# Shaping a Minibinder's Interface with a BMC Domain Protein

The target is a BMC domain-containing protein from Acetomicrobium: MALQWELIIAPSVSCKRIIKNRIRRGISSKEDQELLDSVKWGAVLILQGMVAQTIAAVDIATDIASVEAFEVMGNCPQHMPAVAIVGAVAEVERALEALKGGGKLQ

The starting design is a minibinder of 89 residues: SNSPKELKKAIMSPIQKPILEGMVALAEAMTKKAREEGSLELVAATFALANAIADFMQENQEYLEPSLRQEAKQRLYKILEKLREVEAQ

The two are predicted to dock like this:
Amino acid sequence: MALQWELIIAPSVSCKRIIKNRIRRGISSKEDQELLDSVKWGAVLILQGMVAQTIAAVDIATDIASVEAFEVMGNCPQHMPAVAIVGAVAEVERALEALKGGGKLQ
Amino acid sequence: SNSPKELKKAIMSPIQKPILEGMVALAEAMTKKAREEGSLELVAATFALANAIADFMQENQEYLEPSLRQEAKQRLYKILEKLREVEAQ
Repeated sequence: MALQWELIIAPSVSCKRIIKNRIRRGISSKEDQELLDSVKWGAVLILQGMVAQTIAAVDIATDIASVEAFEVMGNCPQHMPAVAIVGAVAEVERALEALKGGGKLQ
Repeated sequence: SNSPKELKKAIMSPIQKPILEGMVALAEAMTKKAREEGSLELVAATFALANAIADFMQENQEYLEPSLRQEAKQRLYKILEKLREVEAQ
């Protein structure tokens, strides 16, 4: 089953705040918090779907492009995780195109 | 009478708008030339400019009208698609 996705170029301050707050709910280490604060937010690719497919998409994206991936936490027990792939605009677009070409996205 | 914040926006907005419009137009022109020549050097340079445009929009969000930002984002997406097409050839 293919993943739902949204590409957000140059996310606004409010958009970044909402995403970062949800990511922080799942971060317990100072290293990961520092990574979140240092990563470039030129664009954000939001992915959501089945656990196995989402994890596989993160692996592809982080292998093909210089991006970071973070789980976007929610309060729902649906087993439909969301991840944010974050980086410079060109790198996030590279990841998006690779996922489209691999038939991972709806 | 305007607040100090509104006065700063009135001063900065006329400055930041043409800068953004110029950067995007330049990136579009570079994309066109990269496609015509098959130039991977121009592709790389245009990607760097796209990153700078995104940074500029975020740093100057309060001085750029929402419709202007939306249009710039849509134009950037098209630029990135076209650049990847050049790389694929």

The site on the target includes a strand and loop running from Leu7 to Ser12, a neighboring segment from Lys40 to Gly42, and a helix that presents nonpolar Val89 and Ala90 followed by acidic Glu93 and Glu97. The binder meets this surface with helix 2, at positions 47 to 61, and helix 3, from position 73 onward.

All structures and binding changes described here are a computational model's predictions, not experimental observations. Each variant is made from the best design so far, called the parent, and is compared with it.

## Polar contacts around the site

The first variant carries E87K, on helix 3, where the binder's Glu87 has no lasting contact with the target. The calculation favors the swap. Lys87 lies against target Glu97 and forms a salt bridge, so the likely benefit is a positive charge replacing a negative one beside an acidic surface. Binder Tyr77 also gains a hydrogen bond to the backbone of target Ile9. This variant becomes the parent.

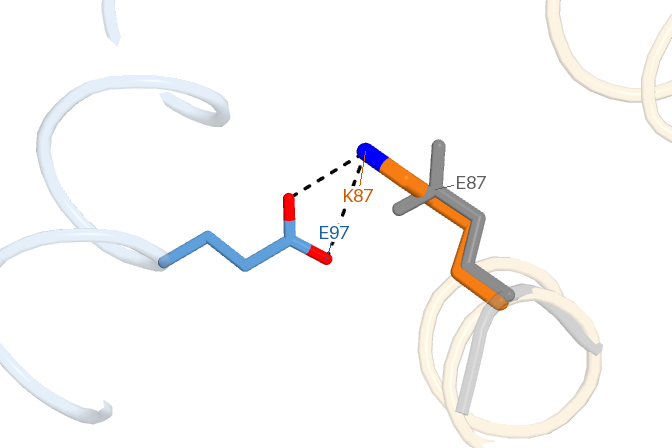
E87K beside target Glu97, with the old binder laid onto the new pose, the old side chain in gray, the new one in orange and the target in blue. Only one of the repeated predictions is pictured each time, with dashes for its possible hydrogen bonds; a bond that most other predictions lack is treated as absent in the text.

N51V replaces a helix 2 asparagine that hydrogen bonds to the backbone of target Val89 and Ala90. This swap is disfavored, and Asn51 stays. Valine only grazes those residues and target Lys40. It probably fails to make up for the lost bonds because it is too short to pack well in their place.

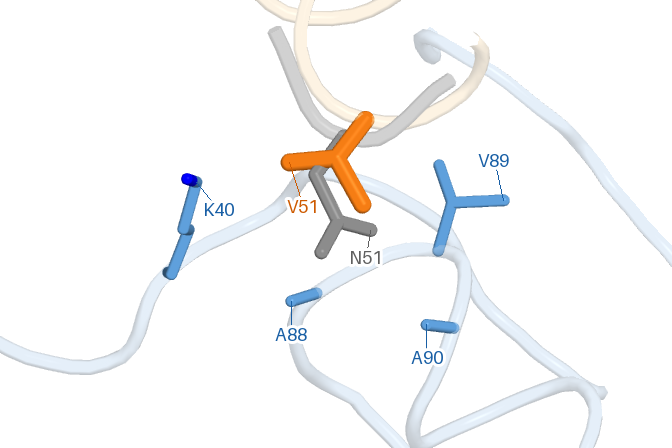
N51V with target Lys40, Ala88, Val89 and Ala90.

The next variant combines N51M and K87Y, changing both that asparagine and the lysine paired with target Glu97. The calculation has no clear preference, so the parent is kept. Met51 packs against target Lys40, Gly42 and Ala88, while Tyr87 hydrogen bonds to target Glu93 and touches Glu97. These contacts may offset the lost ones, which include binder Asp55's salt bridge to target Lys40, but neither swap can be judged alone.

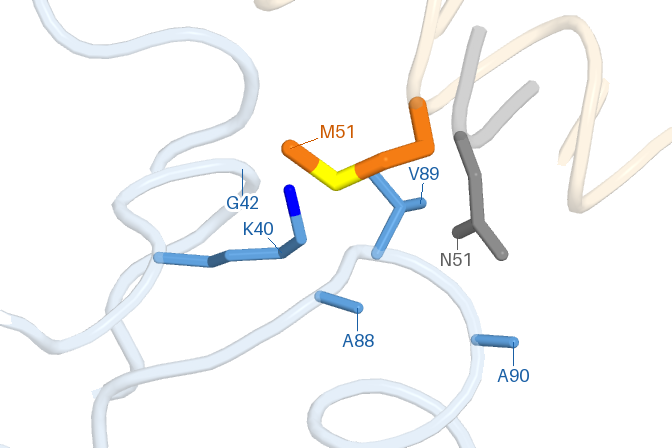
N51M among target Lys40, Gly42, Ala88, Val89 and Ala90.

Q61E alters a glutamine that rests on target Ser12 and Val13 and hydrogen bonds to the Val13 backbone. The variant is favored and becomes the parent. Glu61 makes the same contacts, so these alone do not explain the gain. One possibility is that a carboxylate suits the start of the target helix at Val13, since helices typically begin with exposed backbone NH groups.

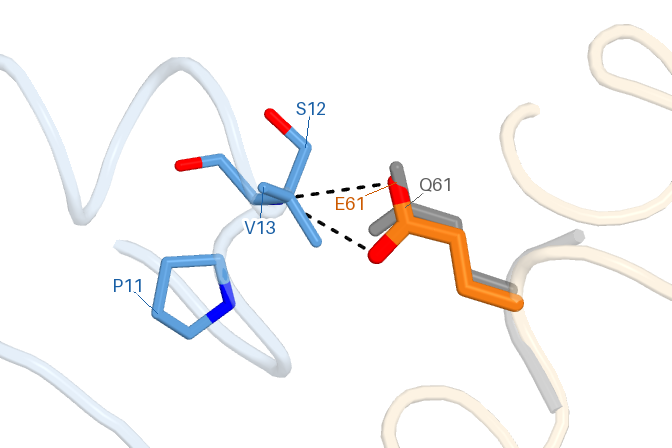
Q61E beside target Pro11, Ser12 and Val13.

With Glu61 in place, K87E returns glutamate to the position that bridges to target Glu97. The calculation disfavors it, and Lys87 is retained. Glu87 again finds no stable partner, and binder Tyr77 loses its bond to the backbone of target Ile9. The result supports the inference that negative charge is a poor match at position 87.

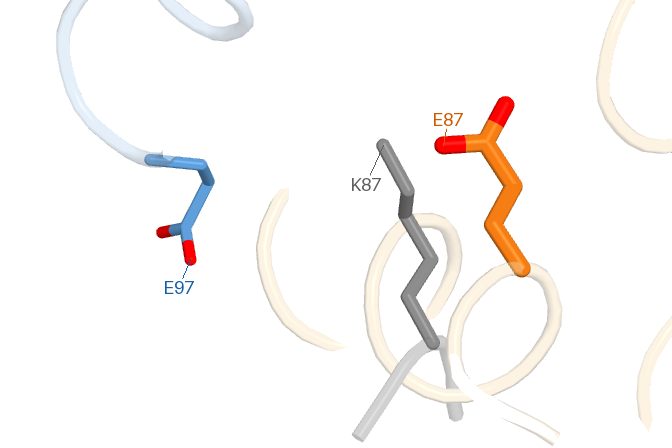
K87E next to target Glu97.

## The packing face of helix 2

A50V and Q58V are introduced together. Binder Ala50 scarcely reaches target Val89, while Gln58 packs against target Ala10 and hydrogen bonds to the backbone of Trp41. The pair is favored, and both swaps enter the parent. Val50 now sits against target Val89, and Val58 keeps the Ala10 contact without the hydrogen bond. Closer nonpolar packing is a plausible cause, though the credit cannot be divided between the valines.

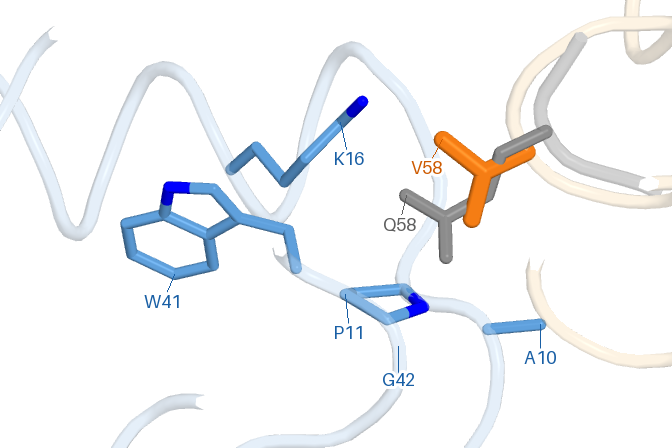
Q58V with target Ala10, Pro11, Lys16, Trp41 and Gly42.

F47W enlarges the binder ring that lies on target Ala90 and Glu93. The calculation disfavors this variant, leaving Phe47 in place. Trp47 touches the same residues, but binder Lys87 loses its salt bridge to target Glu97. The bulkier indole finds no new partner and may shift the neighboring interface.

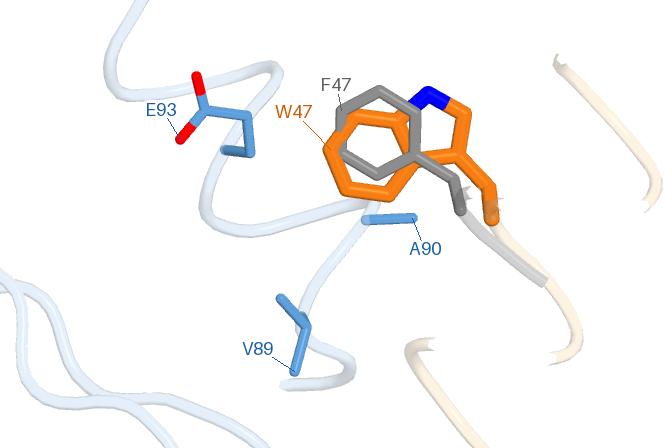
F47W against target Val89, Ala90 and Glu93.

Another variant pairs F47A, which removes the ring from target Ala90 and Glu93, with M57K, at a methionine touching target Ala10. It is disfavored, and neither swap is kept. Ala47 makes only a glancing contact with Ala90. Lys57 packs against Ala10 and bonds to its backbone, but binder Lys73 loses those same contacts. The cost could come from the missing ring, from competition between the lysines, or from both.

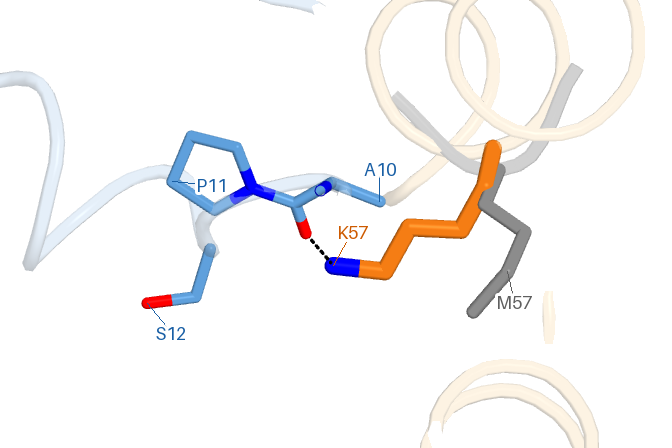
M57K beside target Ala10, Pro11 and Ser12.

M57I and V58A change adjacent binder residues that both rest on target Ala10. The calculation favors the parent over this pair. Ile57 still contacts Ala10, whereas Ala58 leaves it and merely brushes target Lys16. Reduced packing at position 58 is a likely contributor, although the branched isoleucine may also fit less well than methionine.

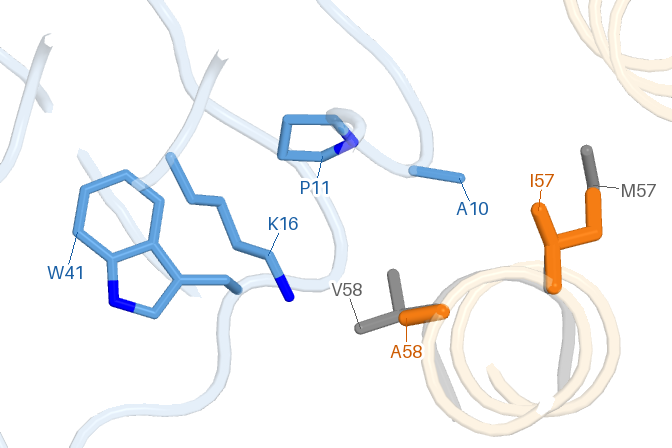
V58A and M57I with target Ala10, Pro11, Lys16 and Trp41.

## The target's strand and charged surfaces

Y77L is combined with K87E. Binder Tyr77 packs against target Ile9 and hydrogen bonds to the backbone of Leu7 and Ile9, while Lys87 pairs with target Glu97. The variant is disfavored and set aside. Leu77 preserves the packing but has no hydroxyl to offer the strand, and Glu87 makes no persistent contact. Because K87E is already disfavored alone, the value of the tyrosine's bonds remains uncertain.

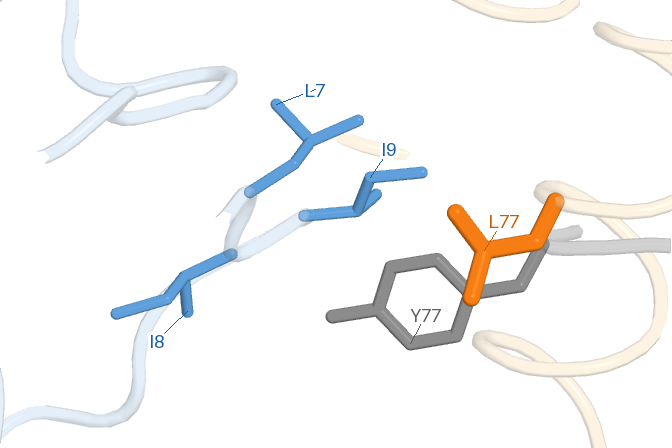
Y77L along target Leu7, Ile8 and Ile9.

Next come V58I and R84K. Binder Val58 touches target Ala10, and Arg84 forms a salt bridge with target Glu93 while lying near the like charge of target Lys100. The calculation disfavors the combination, so the parent stands. Ile58 keeps its Ala10 contact. Lys84 leaves Glu93 for Glu97 and remains near Lys100, and binder Lys87 loses its salt bridge. Poorer charge pairing may be responsible, but so may the added bulk at position 58.

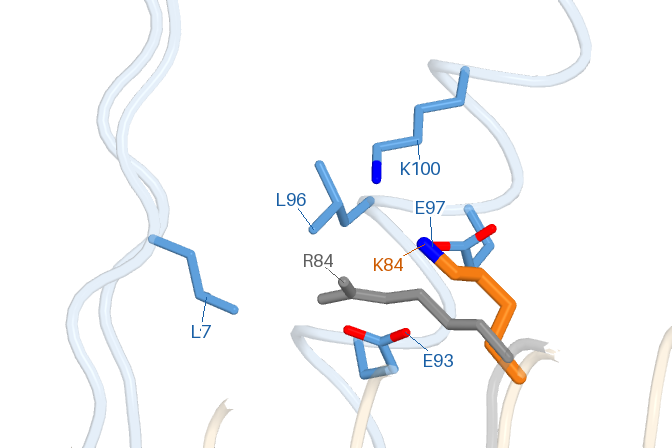
R84K among target Leu7, Glu93, Leu96, Glu97 and Lys100.

F47K puts a flexible, positive side chain where phenylalanine covers target Ala90 and Glu93. The swap is disfavored and is not kept. Lys47 hardly meets either residue and forms no salt bridge, while the bridge from binder Lys87 to target Glu97 disappears. Despite the nearby acids, this position appears to prefer a nonpolar group.

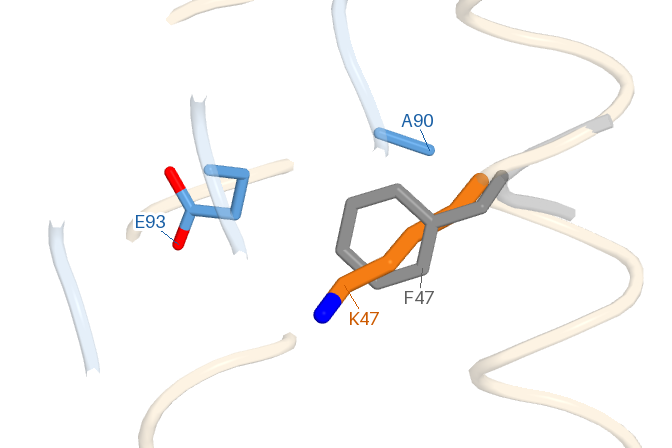
F47K near target Ala90 and Glu93.

D55W replaces the aspartate that lies against target Lys40 and forms a salt bridge with it. The calculation disfavors tryptophan here, and Asp55 remains. The indole still packs against the lysine but cannot balance its charge. With no other contacts changing, the lost ion pair is the simplest explanation.

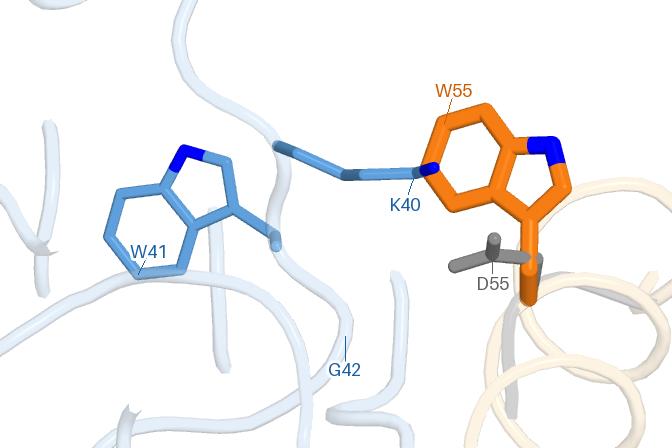
D55W beside target Lys40, Trp41 and Gly42.

F47L exchanges the ring on target Ala90 and Glu93 for a smaller aliphatic group. It is neither favored nor disfavored, and the parent keeps Phe47. Leu47 only skims Ala90, so the contacts do not account for its tolerance. Set beside lysine and tryptophan, it suggests that nonpolar character and moderate size matter more than an aromatic ring.

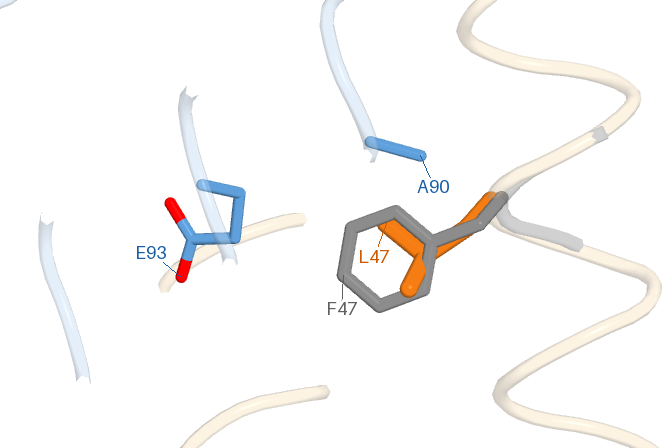
F47L with target Ala90 and Glu93.

R84N removes the charge that pairs with target Glu93 and sits close to target Lys100. The calculation rates this variant about level with the parent, which is retained. Asn84 hydrogen bonds to Glu93 and touches target Glu97, while binder Lys87 loses its salt bridge. The new bond and reduced repulsion from Lys100 may compensate for the lost ion pairs.

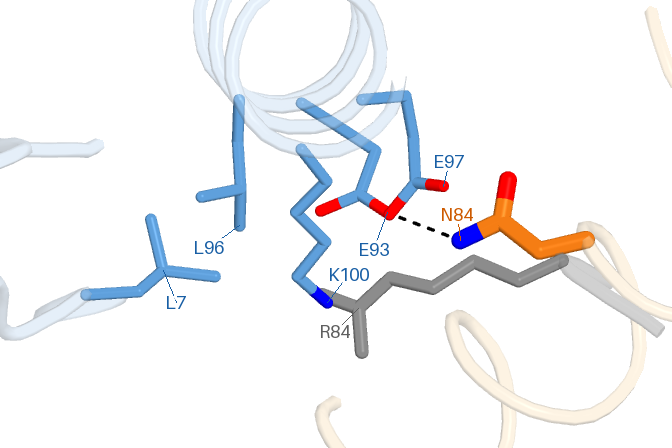
R84N with target Leu7, Glu93, Leu96, Glu97 and Lys100.

E61Q and R84D together change the glutamate on target Ser12 and Val13 and the arginine bridging to target Glu93. The predicted result is essentially unchanged, and neither swap is adopted. Gln61 keeps the same contacts, while Asp84 sits near the like charges of target Glu93 and Glu97. New contacts from binder Lys73 to the target Ile9 backbone, and from binder Leu80 to Glu93, may compensate. Given the earlier preference for Glu61, however, the tie is not readily explained.

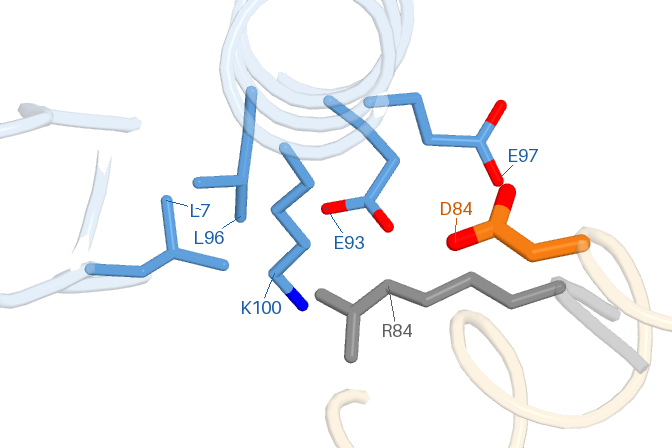
R84D near target Leu7, Glu93, Leu96, Glu97 and Lys100.

## Around target Gly42, Val89 and Ala90

A54Y places an aromatic ring where the binder's alanine meets target Gly42. The calculation strongly disfavors the swap, and Ala54 stays. The complex cannot be modelled reliably, so no new contacts can be assigned. A methyl group against glycine implies that the backbones approach closely, probably leaving no room for tyrosine.

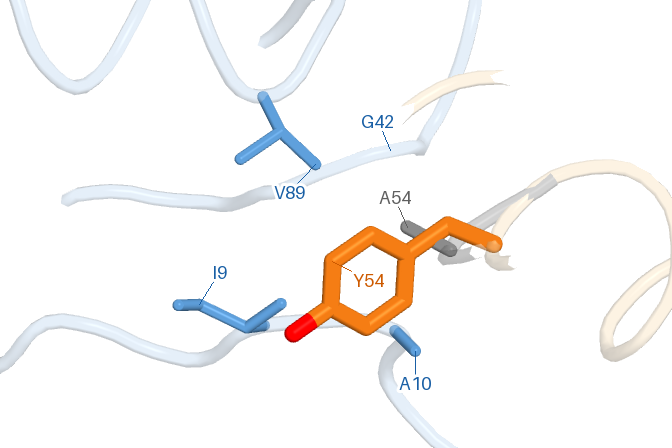
A54Y with target Ile9, Ala10, Gly42 and Val89.

F47R substitutes arginine for the phenylalanine on target Ala90 and Glu93. This variant is strongly disfavored and is dropped. Arg47 forms salt bridges with target Glu93 and Glu97, but helix 2 loses its hold elsewhere: Val50 leaves target Val89, Asn51 loses its bond to target Ala90, and Ala54 parts from target Gly42. Reaching the acids seems to unseat the helix, at a cost the new ion pairs do not repay.

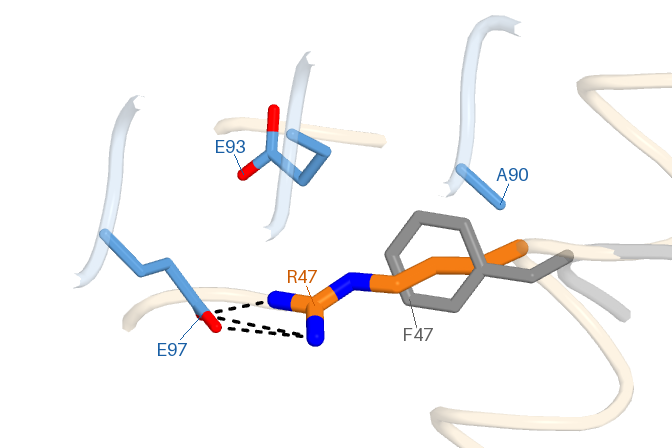
F47R beside target Ala90, Glu93 and Glu97.

L80F enlarges a helix 3 leucine that contacts target Ile9 and Val89. The calculation finds little difference, so Leu80 is kept. Phe80 additionally reaches target Leu7, Glu93 and Leu96. Meanwhile, binder Tyr77 loses its bond to target Leu7, and binder Asp55 and Lys73 lose packing against target Lys40 and Ala10, respectively. The broader contact appears to be offset by these losses.

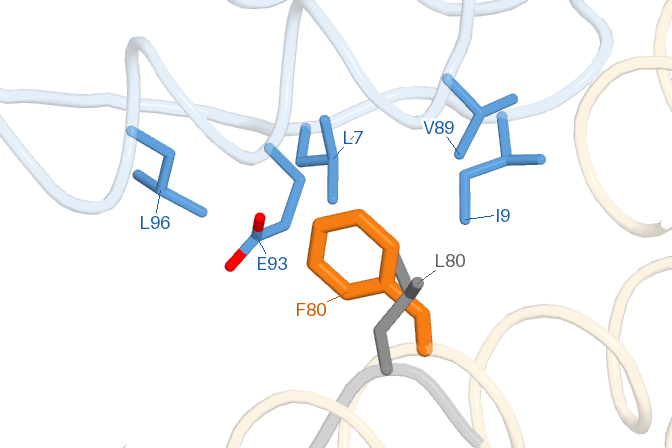
L80F among target Leu7, Ile9, Val89, Glu93 and Leu96.

## The whole interface

The best design of the series carries A50V, Q58V, Q61E and E87K, and the calculation strongly favors it over the starting design. Its interface is predicted with confidence.

Its sequence is: SNSPKELKKAIMSPIQKPILEGMVALAEAMTKKAREEGSLELVAATFALVNAIADFMVENEEYLEPSLRQEAKQRLYKILEKLREVKAQ

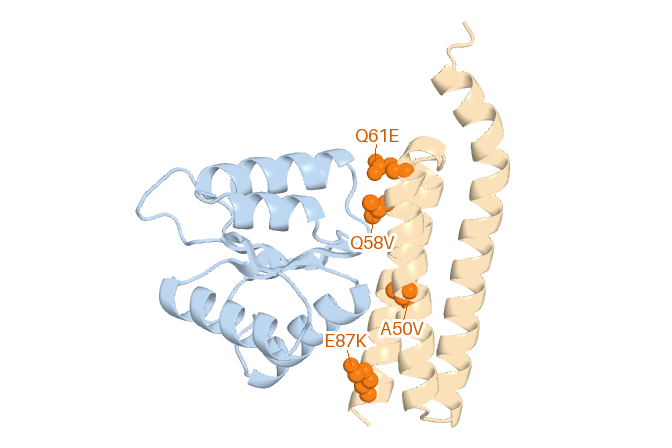
The final complex, with the target in pale blue, the binder in pale orange and the side chains that differ from the start as orange spheres.

The predictions favor a binder whose helix 2 sits close to the target through compact nonpolar side chains. Binder Ala54 meets target Gly42, Met57 covers target Ala10, and Val50 and Val58, favored as a pair, touch target Val89 and Ala10. Position 47 is best served by phenylalanine or leucine. On helix 3, Leu76, Tyr77 and Leu80 gather around target Ile9, with phenylalanine tolerated at 80.

Around this packing, the predictions favor matched polar groups: Asn51 for the backbone of target Val89 and Ala90, Asp55 for target Lys40, Glu61 for the backbone of target Val13, and Lys87 for target Glu97. Position 84 appears more permissive, with asparagine doing about as well as arginine.

The modelled results argue against glutamate at binder position 87, valine at 51, tryptophan at 47 or 55, and lysine at 47. They argue most strongly against tyrosine at 54 and arginine at 47, both of which appear to keep helix 2 from lying closely against the target.